Biochemist: How does a small helical binder cover exposed aromatic and aliphatic side chains while accommodating the acidic residues beside them? That is the problem on this putative restriction endonuclease domain-containing protein from Cytophagales.

Target sequence: MDTPVTFIVGDIMSEDEFFRFCQMNDTLNLERDSEGNIIFMSPAGSLSDNLSSKILIALGLWLDQHGNPGMVFGSSAGFTLPNGAVRSPDVAWVNSQSWDSIPESDQERFAPVCPDFVVEVRSKTDSIFYLQDKMQEYMANGCRLAWLIDKYAQKAYVYEPGKSITEHSSLDIQLSGEPVFPGFNLDLAKITR

Starting minibinder: MQKQMLSLAFFLLENVFSKDFSKEQKEKVKKVLRSILKKISEGEPSEEIQKEMKKIEEGIEKI

Predicted starting complex, target first:
Amino acid sequence: MDTPVTFIVGDIMSEDEFFRFCQMNDTLNLERDSEGNIIFMSPAGSLSDNLSSKILIALGLWLDQHGNPGMVFGSSAGFTLPNGAVRSPDVAWVNSQSWDSIPESDQERFAPVCPDFVVEVRSKTDSIFYLQDKMQEYMANGCRLAWLIDKYAQKAYVYEPGKSITEHSSLDIQLSGEPVFPGFNLDLAKITR
Amino acid sequence: MQKQMLSLAFFLLENVFSKDFSKEQKEKVKKVLRSILKKISEGEPSEEIQKEMKKIEEGIEKI
């Protein structure tokens, strides 16, 4: 079955009902687009999960060394973007000011915030075009830095507000966390071998 | 994935019978349920899945 699979649910299912449905079904591969449609995605393969985990660990270590200036999240967290979409990026980071402004009840569900930083790691069954569209959506909703890693094409894409997309035709590179994480550099070559 | 699609279908069926949906909303629910069934059928469902699909079809007729 090719993914993503989208059902045109719209207004007959609220965001709260979508959250409850996600909790009842033990599936974390569901998203909701800006029109309220329900999107079924394949689980990540072990290889893409390993890569996103290494990125999460590297960022977590940097954050711990720099006063923990925000909250970092893995793929199980869902975020309600300003446009109404609910997305679950592979890695996300929300600055402390934004996170602390969210009521605790909303912190316990889909957080109503666009992360400042997002990483998406392509799984073998993922459409690169679908992922590129999601990256543009994050940027349009307030994301300040985003990375799309495609190990199958051996490419990495860097998204920054108001700039053309930076495309790297090799994973034998370092990715800069500037300006969101001053001095952070991810050695992508080391975590993709 | 067919099982999660079935779960969505049953979730929508429960809501349409337990909530005060308008006539227009009920028609939207029927349309979505039929699209779910169509998508499941494209994936060559097992006999067990087909049995559950039939329950959904019967539920649609009661909306």

Structural biologist: Every structure here is a model, and every verdict on binding is a prediction drawn from it rather than a measurement.

Biochemist: What does Phe11Ile do in the binder's first helix?

Structural biologist: It is predicted to diminish binding. Phenylalanine spans the target's Met13, Glu17, Phe21 and Met24, whereas isoleucine reaches only Phe21. Despite new contacts elsewhere, binder Ser7 also loses its hydrogen bond to target Asn25. The branched side chain seems too small for this patch, so the starting design remains the running best.

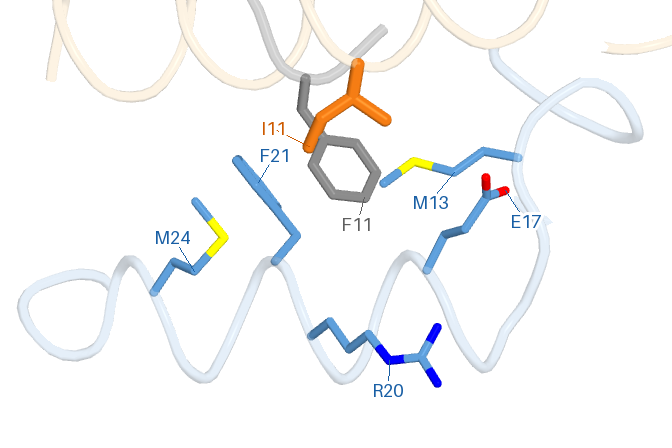
Phe11Ile near target Met13, Glu17, Phe21 and Met24, with the old side chain gray, the new one orange and target residues blue. These views use one predicted model apiece and draw its polar contacts as dashes; the text goes by what most predictions agree on, which may be fewer bonds.

Biochemist: And Asn15Leu, a turn further along?

Structural biologist: The modelled interaction gets stronger. Asparagine hydrogen-bonds to target Glu17, while leucine lies against both Glu17 and Met13. Covering nonpolar surface probably repays the loss of a hydrogen bond that water can replace. This mutant becomes the running best.

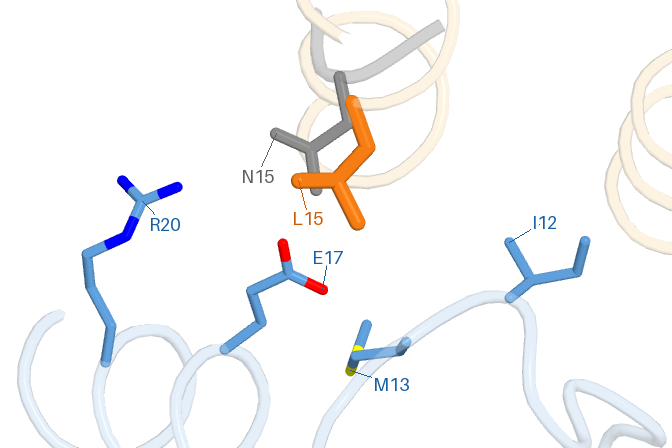
Asn15Leu beside target Met13 and Glu17.

Biochemist: What about Gln4Asp, early in that helix?

Structural biologist: Predicted binding is essentially unchanged. Both side chains touch target Leu28 and Phe40, so the shorter, charged one offers no new partner. Gln4 stays.

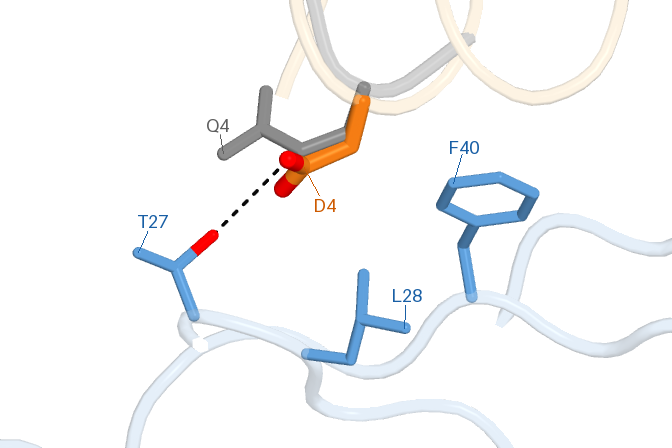
Gln4Asp with target Thr27, Leu28 and Phe40.

Biochemist: Suppose Gln4Glu comes with Lys19Tyr, in the binder's connecting loop.

Structural biologist: The pair is predicted to be harmful. Glu4 keeps target Phe40 but loses Leu28, and Tyr19 only grazes target Glu17, where lysine forms a salt bridge. Losing that charge pairing is a plausible cause, though neither substitution is seen alone. Neither is kept.

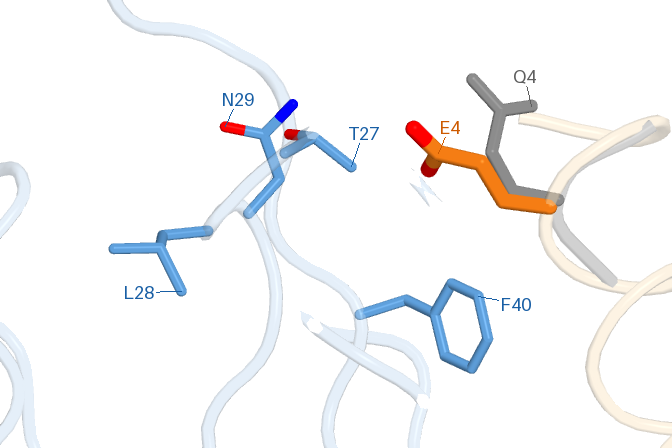
Gln4Glu with target Leu28 and Phe40.

Biochemist: How does Leu8Gln fare, midway along the first helix?

Structural biologist: It is predicted to diminish binding sharply. Leucine nestles among target Phe7, Phe21, Ile38 and Phe40. The mutant cannot be placed reliably on the target, so its contacts are unknown, but burying an amide among those nonpolar groups is probably costly. Leucine stays.

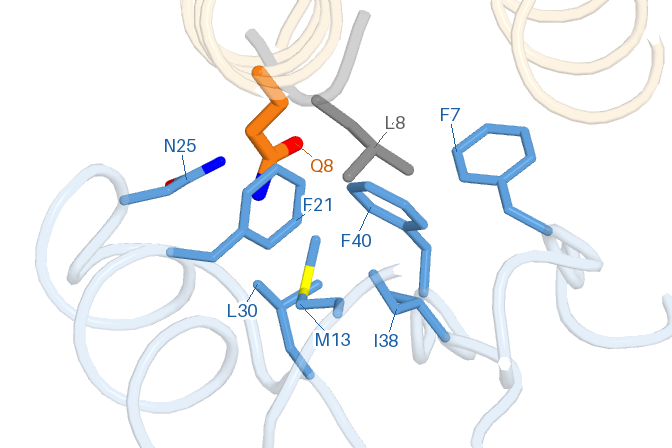
Leu8Gln amid target Phe7, Phe21, Ile38 and Phe40.

Biochemist: In the binder's second helix, what comes of Lys28Tyr?

Structural biologist: The modelled interaction gets weaker. Lysine pairs with target Asp11 and leans on Ile12. Tyrosine touches Ile8, Val9 and Ile12 and hydrogen-bonds to the Ile8 backbone, but gives up the salt bridge. Binder Met5 also loses target Phe40, and binder Phe11 loses Arg20. The new contacts apparently cannot compensate, and lysine is retained.

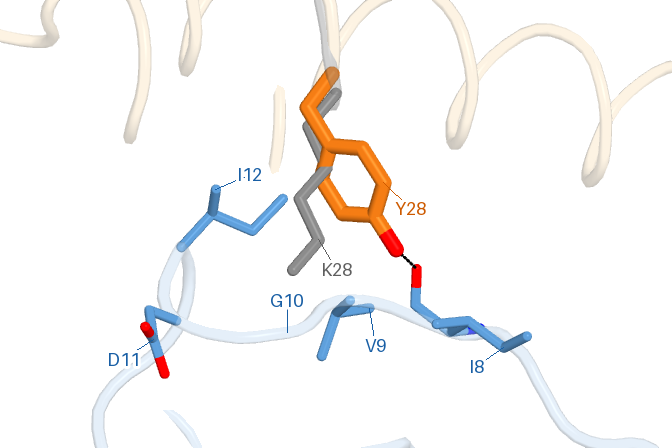
Lys28Tyr alongside target Ile8, Val9, Asp11 and Ile12.

Biochemist: What about Met5Phe in the first helix with Gln25Lys in the second?

Structural biologist: Together they are predicted to boost binding. Phe5 meets the same target residues as methionine: Met1, Val5, Phe7 and Phe40. Lys25 rests against target Ile12, which glutamine hardly reaches. A rigid ring may suit those aromatic neighbours, and lysine's long carbon chain may cover Ile12 better, but the credit cannot be divided. Both enter the running best.

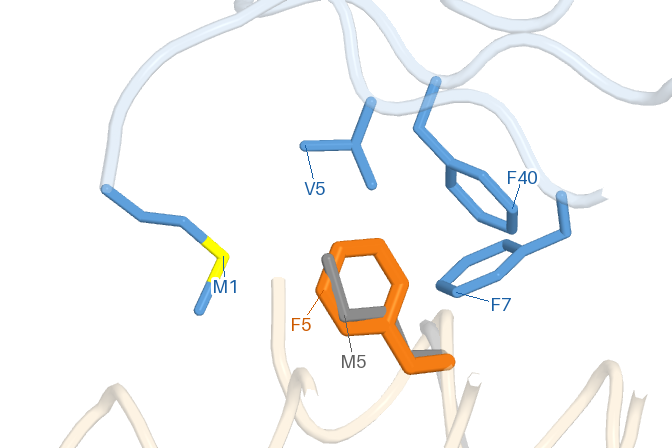
Met5Phe among target Met1, Val5, Phe7 and Phe40.

Biochemist: How does Gln4Asp behave on this background?

Structural biologist: It is predicted to be harmless, with no real gain. Aspartate adds target Leu28 to glutamine's Phe40 contact, while binder Ser7 loses its hydrogen bond to target Asn25. These changes may cancel or simply matter little. The running best stands.

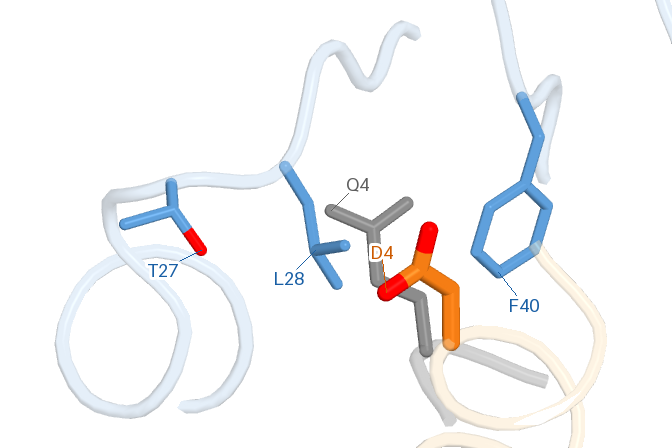
Gln4Asp near target Leu28 and Phe40.

Biochemist: And Gln4Asp combined with Lys39Glu, in the second helix?

Structural biologist: The modelled interaction holds about level. Asp4 again touches target Leu28 and Phe40, and Glu39 lies on target Val5 and Phe7 just as lysine does. That suggests position 39 uses its side-chain carbons more than its charge. Neither substitution is adopted.

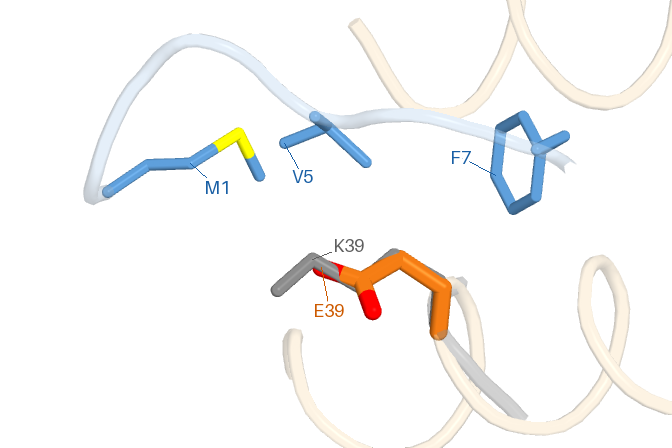
Lys39Glu beside target Val5 and Phe7.

Biochemist: What does Val32Leu do in the same helix?

Structural biologist: It is predicted to be harmful. Valine sits against target Val9, and leucine reaches Phe7 as well. However, binder Leu15 loses target Met13, and binder Lys28 loses Ile12. The extra bulk may nudge the binder out of its fit, so valine stays.

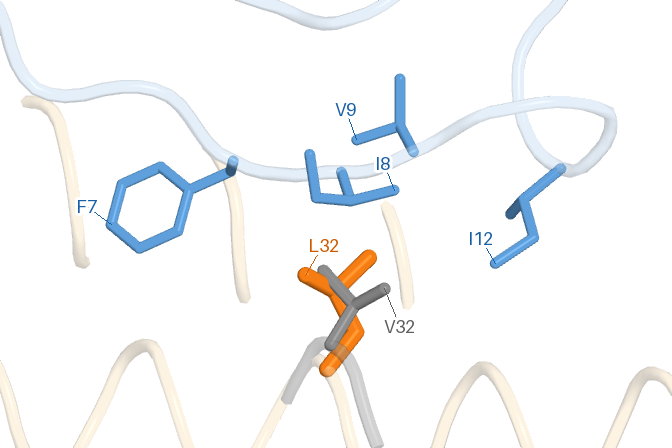
Val32Leu with target Phe7, Val9 and Ile12.

Biochemist: How about Phe5Tyr with Lys39Glu?

Structural biologist: Predicted binding hardly moves. Tyrosine loses target Met1 but keeps Val5, Phe7 and Phe40, while glutamate preserves lysine's contacts with Val5 and Phe7. Most of the nonpolar packing survives, and the running best is unchanged.

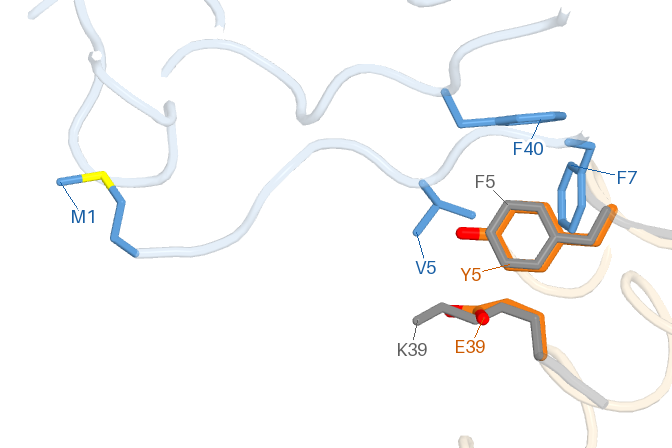
Phe5Tyr and Lys39Glu around target Met1, Val5, Phe7 and Phe40.

Biochemist: What happens with Gln4Asn and Phe11Pro?

Structural biologist: The modelled interaction gets much weaker. Asn4 still touches target Phe40, but Pro11 meets only target Phe21 and Asn25, abandoning Met13, Glu17, Arg20 and Met24. Binder Ser7 loses its contacts, and binder Leu15 leaves target Met13. Proline is the likelier culprit, since it removes the aromatic ring and interrupts helical hydrogen bonding, though the pair leaves that unproven. Both are discarded.

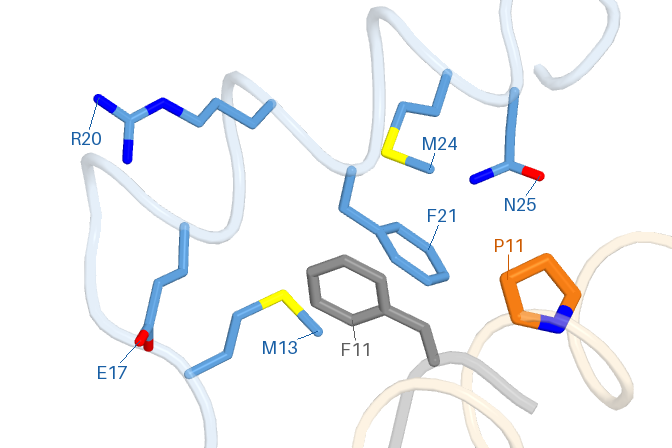
Phe11Pro facing target Met13, Glu17, Arg20, Phe21, Met24 and Asn25.

Biochemist: And Phe21Leu, in the binder's loop, with Lys39Arg?

Structural biologist: This mutant is predicted to diminish binding. The binder's Phe21 touches target Ile12, whereas leucine finds no lasting partner on the target. Arg39 keeps lysine's contacts with target Val5 and Phe7. Binder Leu12 gains target Val9, but binder Leu15 loses Met13. I suspect the missing ring, although arginine may contribute. Neither is carried forward.

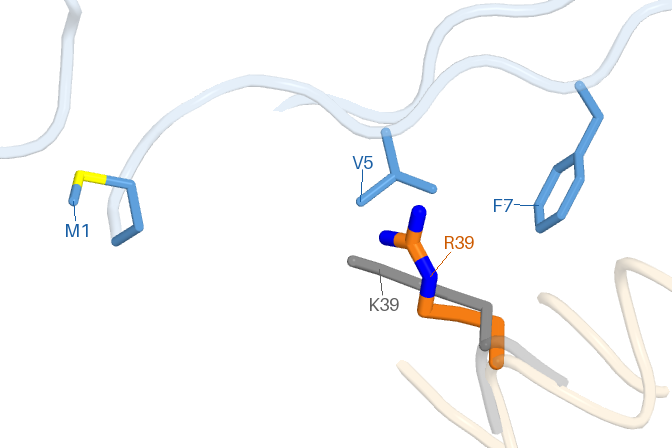
Lys39Arg next to target Val5 and Phe7.

Biochemist: What does Ser7Ala do in the first helix?

Structural biologist: It is predicted to be neutral. Alanine keeps serine's contact with target Phe21 but cannot hydrogen-bond to Asn25. Either that bond is worth little or alanine's preference for helices offsets its loss. Serine remains.

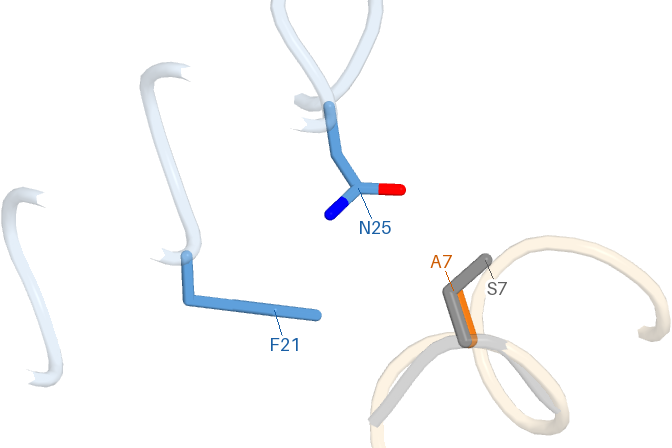
Ser7Ala beside target Phe21 and Asn25.

Biochemist: And Phe5Tyr by itself?

Structural biologist: The modelled interaction is about as strong as before. The ring still lies among target Val5, Phe7 and Phe40, and the contact with Met1 is lost. The hydroxyl appears tolerated without adding anything, so the running best keeps phenylalanine.

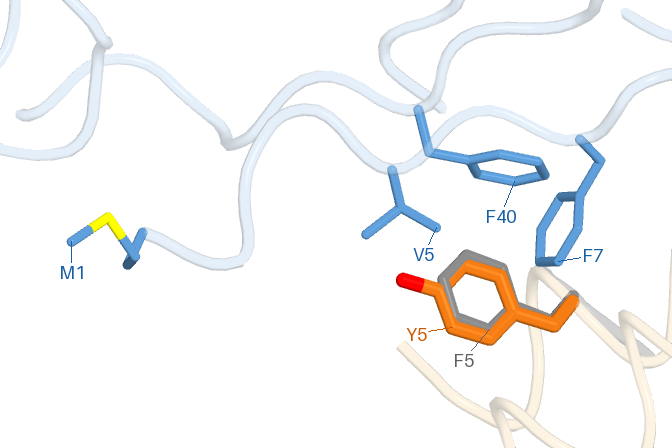
Phe5Tyr with target Met1, Val5, Phe7 and Phe40.

Biochemist: What about Leu8Val?

Structural biologist: Valine is predicted to be harmful. It retains target Phe21 and Phe40 but falls short of Phe7 and Ile38, which leucine reaches. Taken with the glutamine mutant, this suggests the pocket needs both nonpolar character and sufficient length. Leu8 stays.

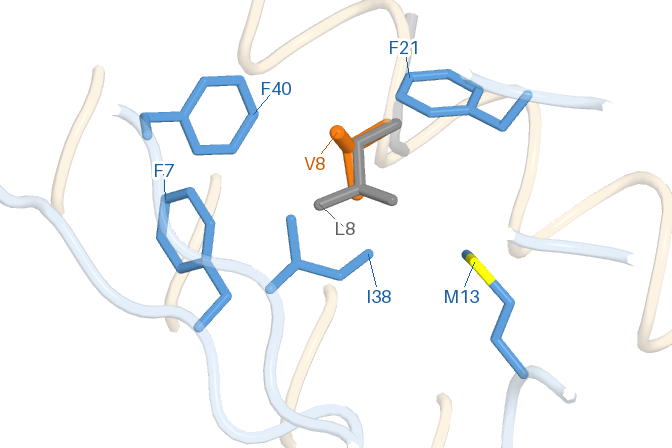
Leu8Val among target Phe7, Phe21, Ile38 and Phe40.

Biochemist: How does Gln4Tyr fare?

Structural biologist: Predicted binding is much the same. Tyrosine keeps glutamine's contact with target Phe40, adds Leu28 and hydrogen-bonds to Thr27. The contacts do not explain why this brings no gain, and the substitution is not kept.

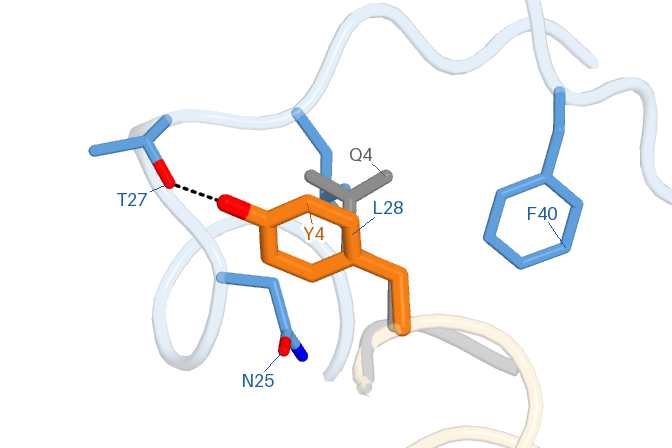
Gln4Tyr near target Thr27, Leu28 and Phe40.

Biochemist: Which design comes out best overall?

Structural biologist: The one carrying Met5Phe, Asn15Leu and Gln25Lys. It is predicted to bind far more strongly than the starting design, and its interface is modelled with confidence.

Final sequence: MQKQFLSLAFFLLELVFSKDFSKEKKEKVKKVLRSILKKISEGEPSEEIQKEMKKIEEGIEKI

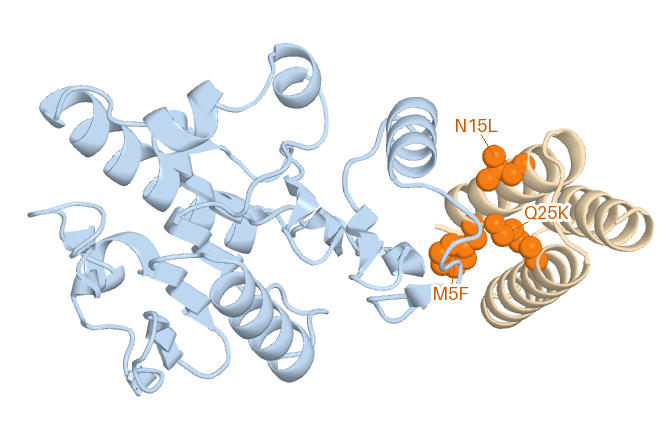
The final complex, with the target pale blue, the binder pale orange and side chains that differ from the start as orange spheres.

Biochemist: So what does this target want from a binder?

Structural biologist: The predictions favor a nonpolar stripe along the binder's first helix. Leu8 fills the pocket between target Phe7, Phe21, Ile38 and Phe40, Phe11 spreads across the target's helix, and Leu15 covers Met13. At position 5, either phenylalanine or tyrosine suits the target's strands.

Around that stripe, they favor Lys19 and Lys28 opposite target Glu17 and Asp11, a compact Val32 against target Val9, and binder Phe21 and Lys25 over target Ile12. The support for positions 5, 19, 21 and 25 rests partly or wholly on paired substitutions. Positions 4, 7 and 39 look more permissive.

The changes to avoid are a polar or shorter side chain at 8, isoleucine or proline at 11, extra bulk at 32, and trading the salt-bridging lysines for tyrosine. Added contacts alone do not ensure stronger predicted binding, particularly when existing ones are lost elsewhere.